# Side-chain swaps in a minibinder for a metal-sensitive transcriptional regulator

Our target was a metal-sensitive transcriptional regulator from Pseudomonadota.

Target sequence: MTDSSHSPAGCTACNDGTQPDDPTKDRQVVQPDKAALLNRLRRIEGQVGGIASMVRDDRYCVDILTQLSAVRSAIDAVSIQILNTHAQGCVRRAVQDNGGAESLDELMSVIRRMIR

Starting binder sequence: SAAAARKAHHLRLQDHEKNRVLTLIRKFLPKRSPEVQKILREFKEVLENVNKGDPEDVKRALKDLAARFGAQGQMSLAILVRMFLMIHEWVNQ

The predicted pose of the binder on its target:
């Protein structure tokens, strides 16, 4: 982690071959309001836990379905927040660089998928 | 000149994205509620006239369209409008 240009002979805290690569890590971005996003996700986690308790307690199914709908709406709100931030970056890159058109292709595909 | 090249790039990007958005509007228009259809038709008209008239009127219209899509629960379409608004603002600064 600290120095990717080194091939350590003695190995530090990093593992050396047992950790699988996550190909999605190559596309890391800085979230402008990471704390707010994480707080929203923590609230969703709590809501799901509450629903699990309702199921465990044999609560009325319509009440459970209502809470599931609320969680879905909360997830949608997080998705829209992330998409809005990504769209701003894609447009900025496309305007400032001649090579940004591919970022707009991906953005349009994501938007199309999210329209209902 | 560099400034002229940047302006030409911005105009080409605006024209390219305008045409893609118009294609997308044509695809989605028939299957939307009457309220959303009205907003989509207005978006289409703004796009078709984007380089005519006062750029501030276009900016105001795009902001209104984004808000109205949001009010109809069409947040992805609102983001699409905001994407185009950003490009328009770069062209006209």
């Amino acid at each position: 982690m600290t120095d990717s240009s080194h091939s350590p002979a003695g190995c530090t805290a990093c593992n050396d071959g047992t950790q699988p690569d996550d190909p999605t890590k190559d596309r890391q971005v800085v979230q402008p309001d990471k704390a707010a996003l994480l707080n929203r996700l923590r609230r969703i986690e709590g809501q799901v836990g509450g629903i699990a308790s309702m199921v465990r307690d044999d609560r009325y199914c319509v009440d459970i379905l209502t809470q599931l709908s609320a969680v879905r709406s909360a997830i949608d709100a997080v998705s829209i927040q992330i998409l809005n931030t990504h769209a701003q970056g894609c447009v900025r890159r496309a305007v400032q660089d001649n090579g940004g058109a591919e970022s707009l292709d991906e953005l349009m595909s994501v938007i199309r998928r999210m329209i209902r | 000149s560099a400034a002229a090249a940047r302006k030409a790039h911005h105009l080409r990007l605006q024209d390219h994205e305008k045409n893609r958005v118009l294609t997308l509007i044509r695809k989605f228009l028939p299957k939307r509620s009457p309220e959303v259809q009205k907003i989509l038709r207005e978006f289409k008209e703004v796009l078709e006239n984007v380089n005519k008239g006062d750029p501030e009127d276009v900016k105001r219209a795009l902001k209104d369209l984004a808000a109205r899509f949001g009010a109809q629960g069409q947040m992805s379409l609102a983001i699409l409008v905001r994407m185009f608004l950003m490009i328009h603002e770069w062209v006209n600064q």

Every structure and binding effect described here was inferred by computation, and none was observed in an experiment.

## Helix 4 and its surroundings

The first design made four swaps in the binder: glutamate 17 to valine, arginine 20 to methionine, leucine 77 to phenylalanine and methionine 83 to phenylalanine. The predicted effect was negative. The original residues had touched the target from Val91 to Ile115, and Arg20 had formed a salt bridge with target Asp105, which methionine cannot do. No reliable pose emerged, so the starting sequence remained the template, our best design so far.

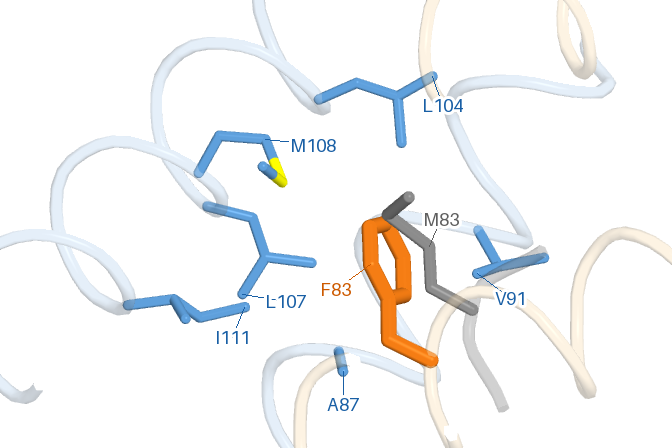
Methionine 83 to phenylalanine near target Val91, Leu107 and Met108, with the old side chain gray, the new one orange and target residues blue. Here and below, any dashes link polar atoms that lie close in one sampled model; only those that persist from model to model count as bonds in the text.

Next came isoleucine 79 to leucine, on helix 4, with a neutral predicted effect. Leucine kept the contacts with target Ile80, Leu83 and Asn84 and added Ile111. The site apparently accepted either aliphatic shape, and the template kept isoleucine.

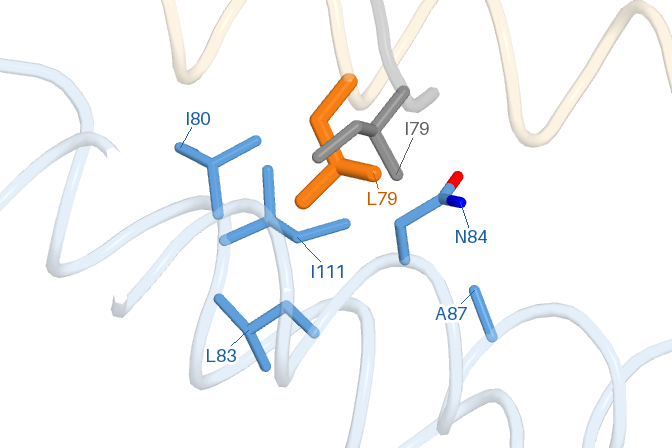
Isoleucine 79 to leucine, beside target Ile80, Leu83, Asn84 and Ile111.

Another design combined arginine 32 to tryptophan, glutamine 74 to lysine, serine 76 to tyrosine and isoleucine 79 to phenylalanine. Its predicted effect was negative. Loop positions 32 and 74 had only grazed the target, whereas Ser76 had rested against target Met114 and Ile115. Rings at 76 and 79 may have crowded the interface, but the pose was too uncertain to tell.

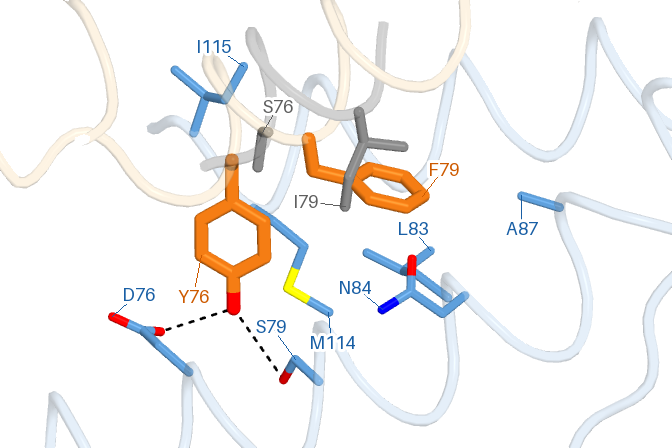
Serine 76 to tyrosine and isoleucine 79 to phenylalanine, with target Leu83, Asn84, Met114 and Ile115.

For methionine 75 to proline, the predicted effect was positive. Both residues lay against target Ile80, so the contacts did not explain the gain. Proline restricts the backbone and often suits the beginning of a helix, so it may have steadied helix 4. This design became the template.

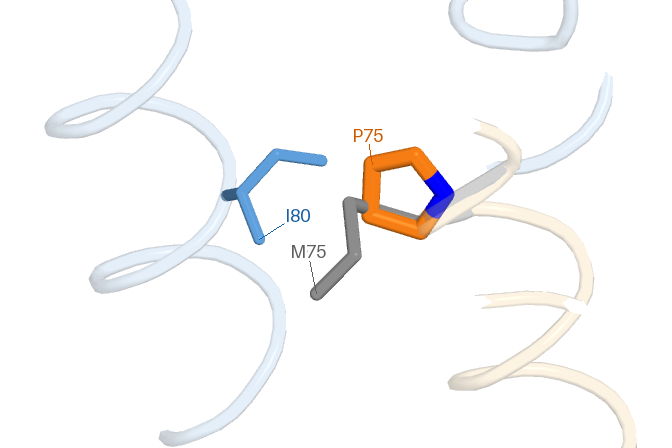
Methionine 75 to proline, next to target Ile80.

Swapping arginine 32 to histidine had a negligible predicted effect. In the new template, this loop arginine had hydrogen-bonded to the backbone of target Arg116, while histidine only brushed that end of the chain. The bond seemed dispensable, though arginine stayed.

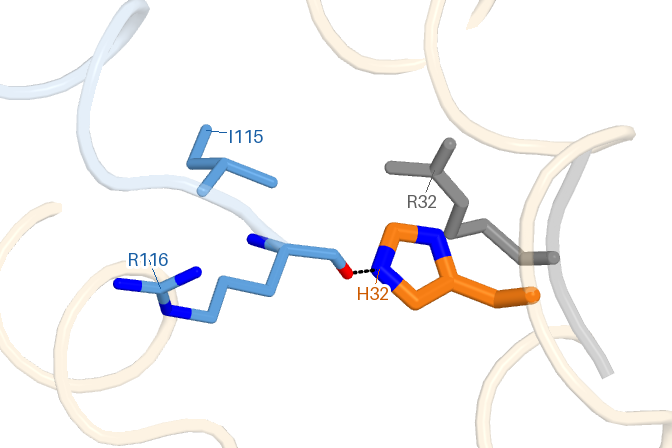
Arginine 32 to histidine, near target Ile115 and Arg116.

What about isoleucine 79 to tyrosine? The predicted effect was strongly negative. Isoleucine had nestled against target Ile80, Leu83 and Asn84, and with tyrosine the binder could not be placed reliably. Since leucine had been tolerated, the likely trouble was the bulky ring or its polar hydroxyl.

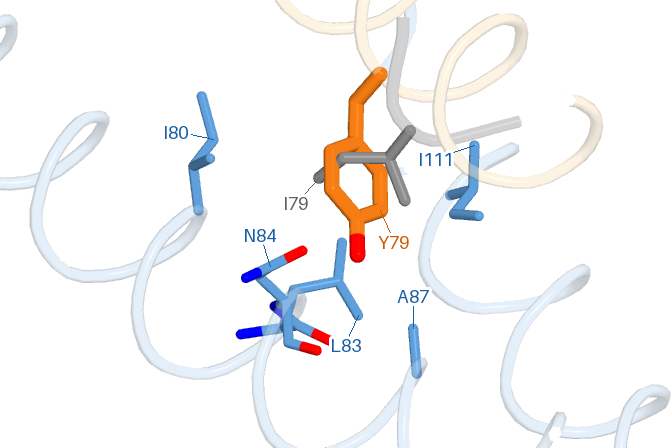
Isoleucine 79 to tyrosine, among target Ile80, Leu83, Asn84 and Ala87.

## The face shared by helices 1 and 4

Histidine 9 to asparagine, phenylalanine 28 to tyrosine, isoleucine 79 to arginine and leucine 80 to isoleucine came together, and their predicted effect was strongly negative. His9 had bonded to the backbone of target Val95, Phe28 had touched target Arg112 and Ile115, and Leu80 had met target Met108 and Ile111. A charge in the largely nonpolar site of residue 79 was a plausible cause, but four swaps and an unresolved pose left that open.

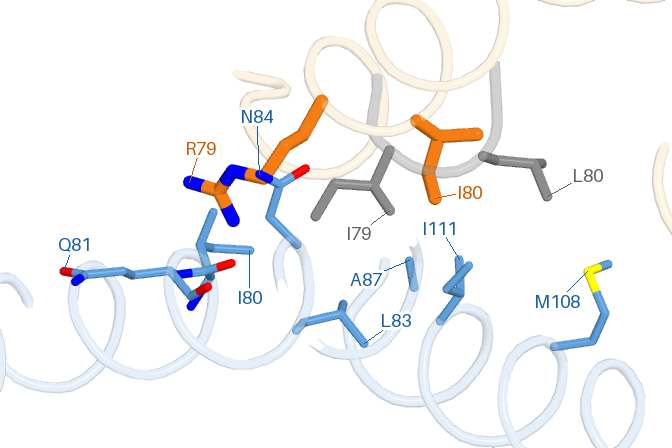
Isoleucine 79 to arginine and leucine 80 to isoleucine, overlaid on the template's pose near target Leu83, Asn84, Met108 and Ile111.

The next design carried histidine 9 to methionine, histidine 16 to isoleucine, leucine 24 to arginine and leucine 77 to phenylalanine. A large negative effect was predicted. Methionine could not reproduce the hydrogen bond of His9, and Leu24 had leaned on target Arg112, where another arginine might be repelled. Neither idea could be checked without a trustworthy pose.

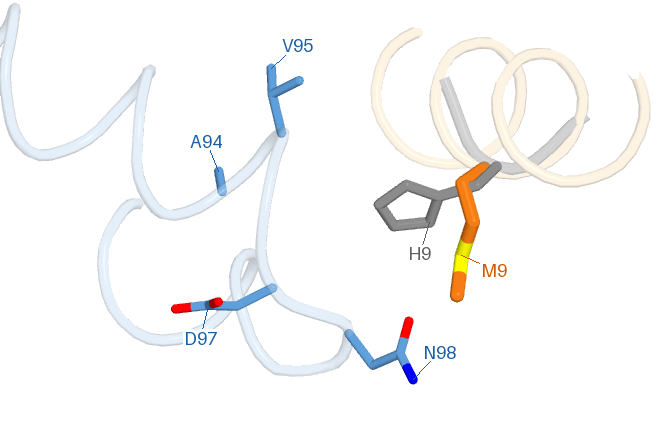
Histidine 9 to methionine, overlaid on the template's pose beside target Ala94, Val95 and Asp97.

With glutamate 17 to leucine, on helix 1, the predicted effect was strongly positive. Glutamate had sat against target Leu104, whereas leucine settled on target Met108. Binder Val21 and Leu24 also reached that methionine as binder Met83 left it, and binder His16 gained a hydrogen bond to target Asp105. Replacing a charge beside nonpolar side chains probably made this surface easier to bury. The swap entered the template.

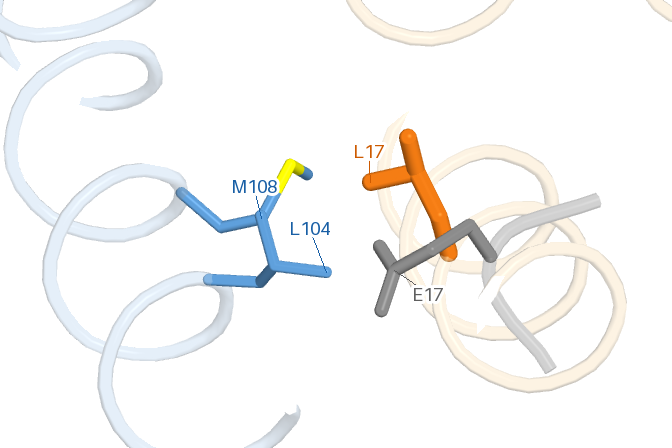
Glutamate 17 to leucine, with target Leu104 and Met108.

Further along helix 1, lysine 27 to glutamate was neutral in its predicted effect. Lysine had made no lasting contact, and glutamate formed a salt bridge with target Arg112. Such pairs often gain little when water competes for both charges, which may have applied here. The template was unchanged.

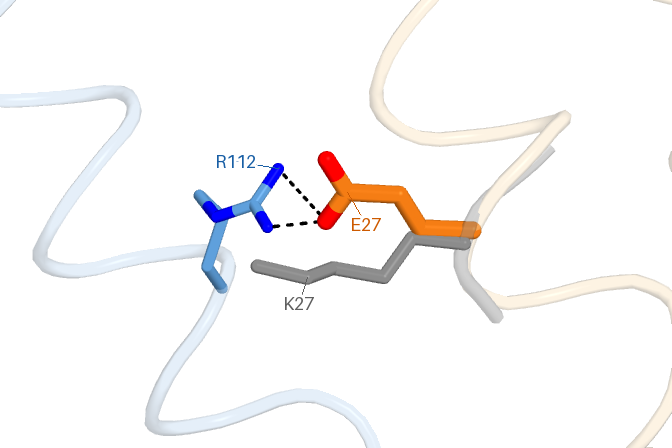
Lysine 27 to glutamate, near target Arg112.

Back on helix 4, proline 75 to tryptophan gave a negative predicted effect. The ring kept target Ile80 and added Ser79 and Met114, while binder Leu24 lost its contact with target Arg112. Proline's backbone restraint may have been worth more than the wider reach of tryptophan.

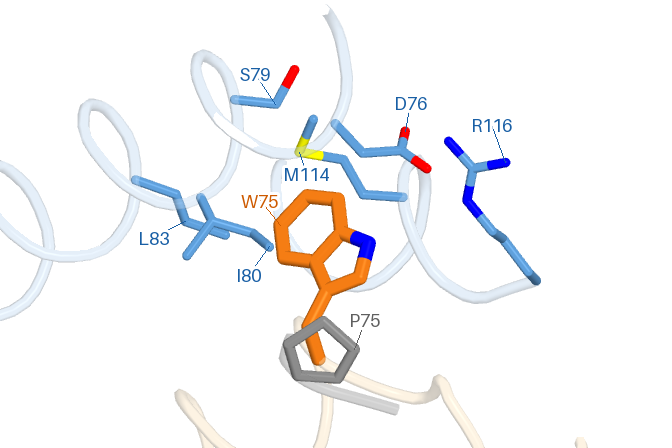
Proline 75 to tryptophan, beside target Ser79, Ile80 and Met114.

Changing arginine 20 to lysine had essentially no predicted effect. Lysine still lay on target Met108 but lost the salt bridge to Asp105, suggesting that this charge pair contributed little. Arginine remained in the template.

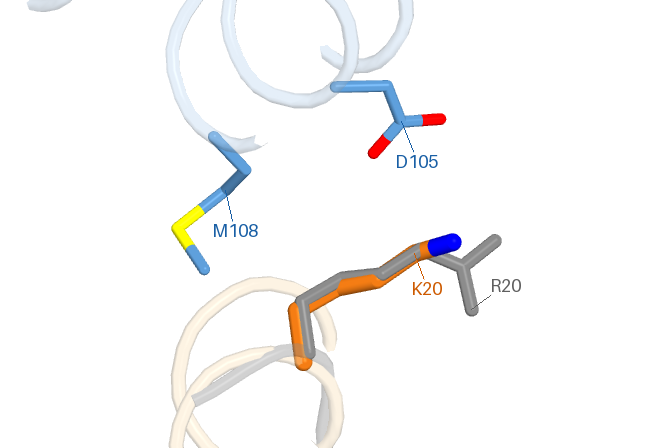
Arginine 20 to lysine, with target Asp105 and Met108.

Then came phenylalanine 28 to tryptophan, serine 76 to phenylalanine, leucine 80 to aspartate and methionine 83 to histidine. Together they had a strongly negative predicted effect. Leu80 had covered target Met108 and Ile111, and Met83 had covered target Ala87, Val91 and Leu107. Burying charged or polar groups there would probably be costly, although no dependable pose emerged and the new rings at 28 and 76 could also have contributed.

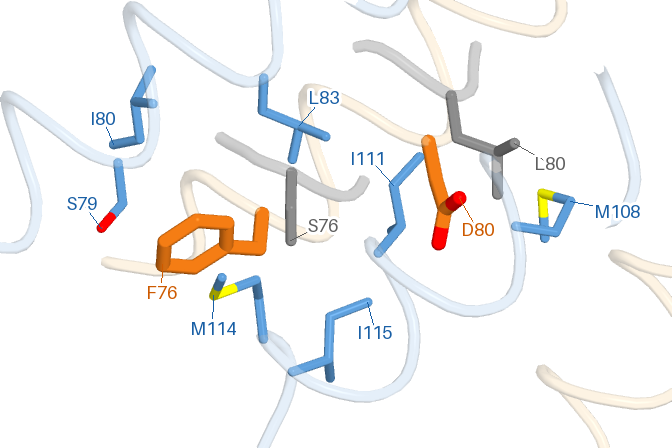
Serine 76 to phenylalanine and leucine 80 to aspartate, near target Met108, Ile111, Met114 and Ile115.

## The target loop after Val95 and the helices flanking it

One design joined leucine 13 to glutamine, threonine 23 to aspartate, lysine 27 to glutamate and tryptophan 90 to alanine. Here the predicted effect was positive. Leu13 had rested on target Ala94 and Val95, whereas the glutamine amide hydrogen-bonded to the target backbone at Ala94, Gly99 and Gly100. Glu27 paired with target Arg112, Asp23 hardly reached it, and Ala90 gave up tryptophan's contact with target Val95. Binder Arg20 also lost its salt bridge.

The new backbone bonds were an attractive explanation, especially as Glu27 alone had been neutral, but no design isolated Gln13. All four swaps passed into the template.

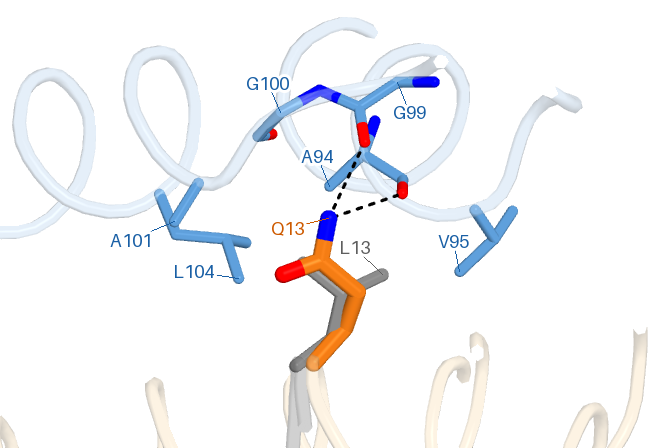
Leucine 13 to glutamine, among target Ala94, Gly99, Gly100 and Leu104.

Nearby, histidine 10 to valine produced a neutral predicted effect. Valine still touched target Val95 but could not bond to its backbone. Binder His9 picked up a bond to target Gly99, perhaps compensating, and the template kept His10.

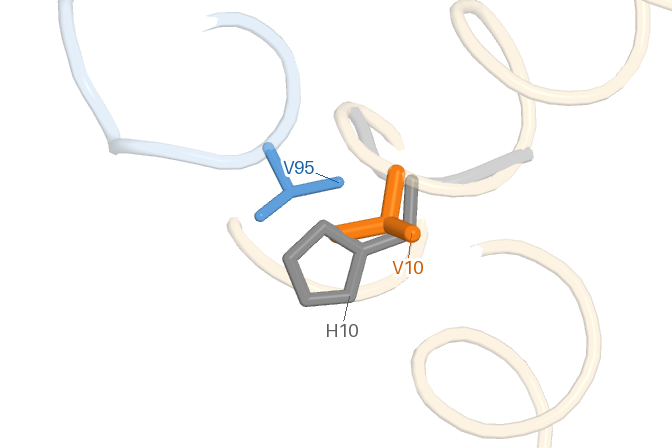
Histidine 10 to valine, next to target Val95.

For leucine 17 to isoleucine, the predicted effect came out negative. Isoleucine kept target Met108 and added Leu104, but binder Gln13 and His16 both lost that leucine, and Gln13 lost its bond to target Gly100. Branching closer to the backbone may have disturbed these neighbours.

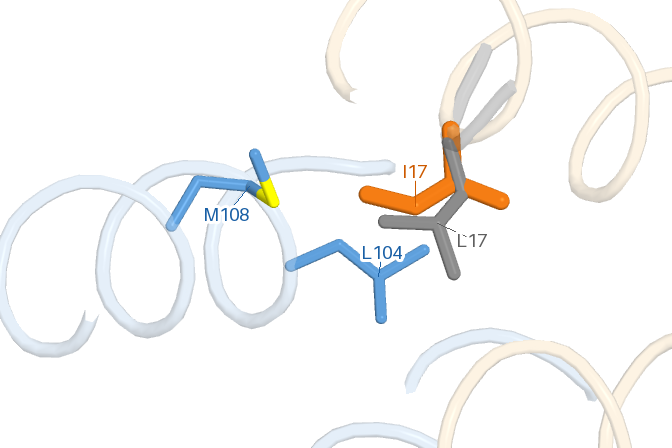
Leucine 17 to isoleucine, with target Leu104 and Met108.

And histidine 9 to phenylalanine? That swap was negative in its predicted effect. Histidine had hydrogen-bonded to the backbone of target Ala94 and Gln96. Phenylalanine lay against target Val95, Gln96 and Gly99 without such bonds, and binder Gln13 lost its bond to Gly99. The position seemed to need polar atoms that a plain ring lacked.

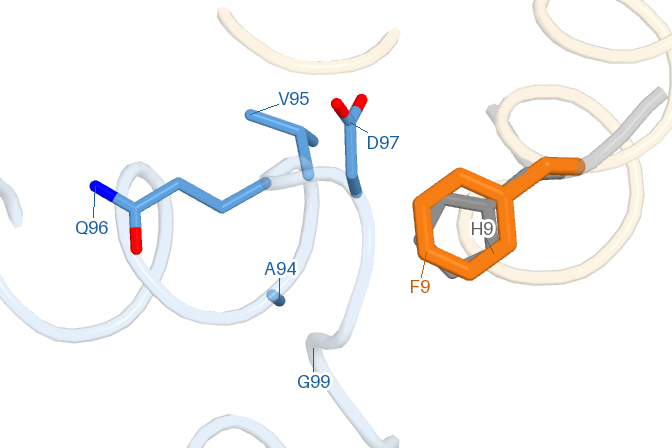
Histidine 9 to phenylalanine, beside target Ala94, Val95, Gln96 and Gly99.

At the other end of helix 1, phenylalanine 28 to valine had no appreciable predicted effect. The ring had touched target Ile115 and Arg116, while valine only skimmed Ile115. That packing apparently mattered little, though the template retained phenylalanine.

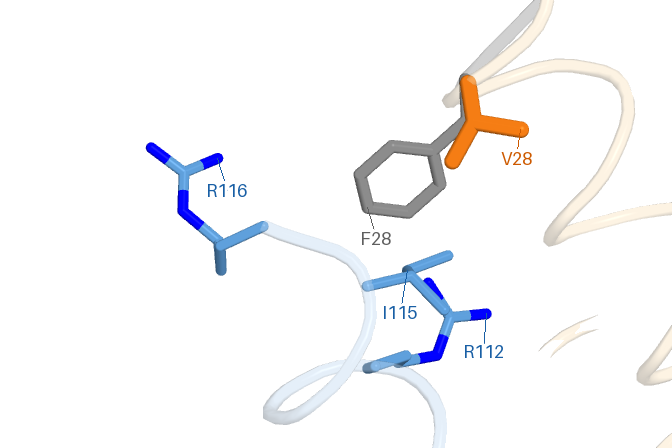
Phenylalanine 28 to valine, near target Arg112, Ile115 and Arg116.

On helix 4, the predicted effect of isoleucine 87 to leucine was neutral. Isoleucine had pressed on target Val91 and Leu104, and leucine made only glancing contact, which suggested a secondary role for this position. The swap was not kept.

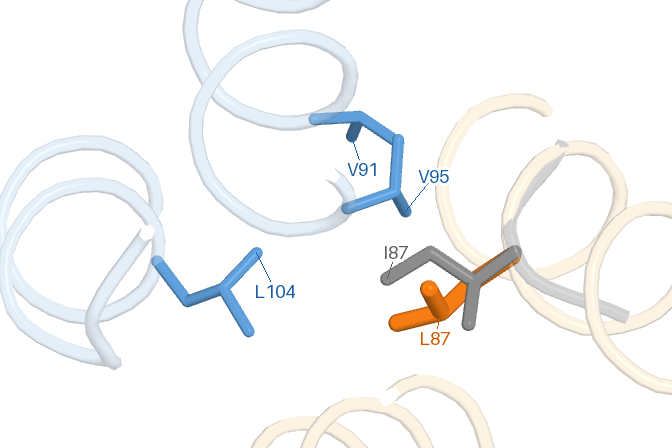
Isoleucine 87 to leucine, with target Val91, Val95 and Leu104.

## The whole interface

The best design overall differed from the start by Gln13, Leu17, Asp23, Glu27, Pro75 and Ala90. Their combined predicted effect was strongly positive, and the interface was modelled with confidence.

Final binder sequence: SAAAARKAHHLRQQDHLKNRVLDLIREFLPKRSPEVQKILREFKEVLENVNKGDPEDVKRALKDLAARFGAQGQPSLAILVRMFLMIHEAVNQ

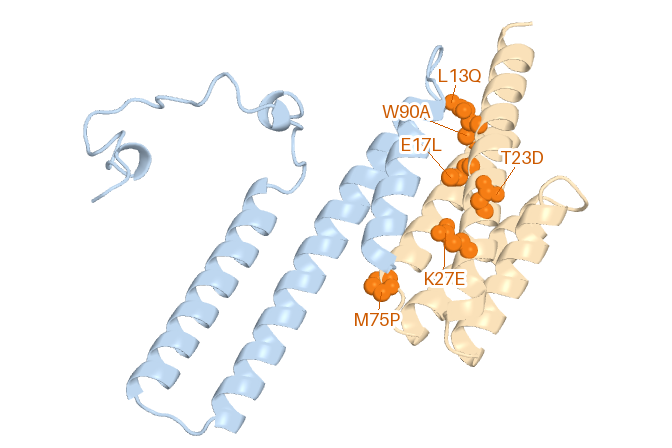
The final complex, with the target pale blue, the binder pale orange and side chains that differ from the start as orange spheres.

So what did this target want? The predictions favored a nonpolar binder face against target Leu104, Met108 and Ile111. The clearest preference was at binder position 17, where leucine outperformed both glutamate and isoleucine. On helix 4, they favored proline at 75 and isoleucine or leucine at 79. Binder Val21, Leu24, Leu77, Leu80 and Met83 extended this face, although none was tested alone.

Near the target's loop, the predictions favored side chains able to hydrogen-bond to backbone: histidine at binder position 9 and, less certainly, glutamine at 13. Binder positions 10, 20, 27, 28, 32 and 87 each tolerated the single swap tried there, and gaining or losing a salt bridge made little difference by itself.

The choices to avoid, by these predictions, were tyrosine at 79, tryptophan at 75, phenylalanine at 9 and glutamate at 17. On the weaker evidence of combined swaps, so were charges at 24, 79 or 80 and clusters of new aromatic rings along helix 4.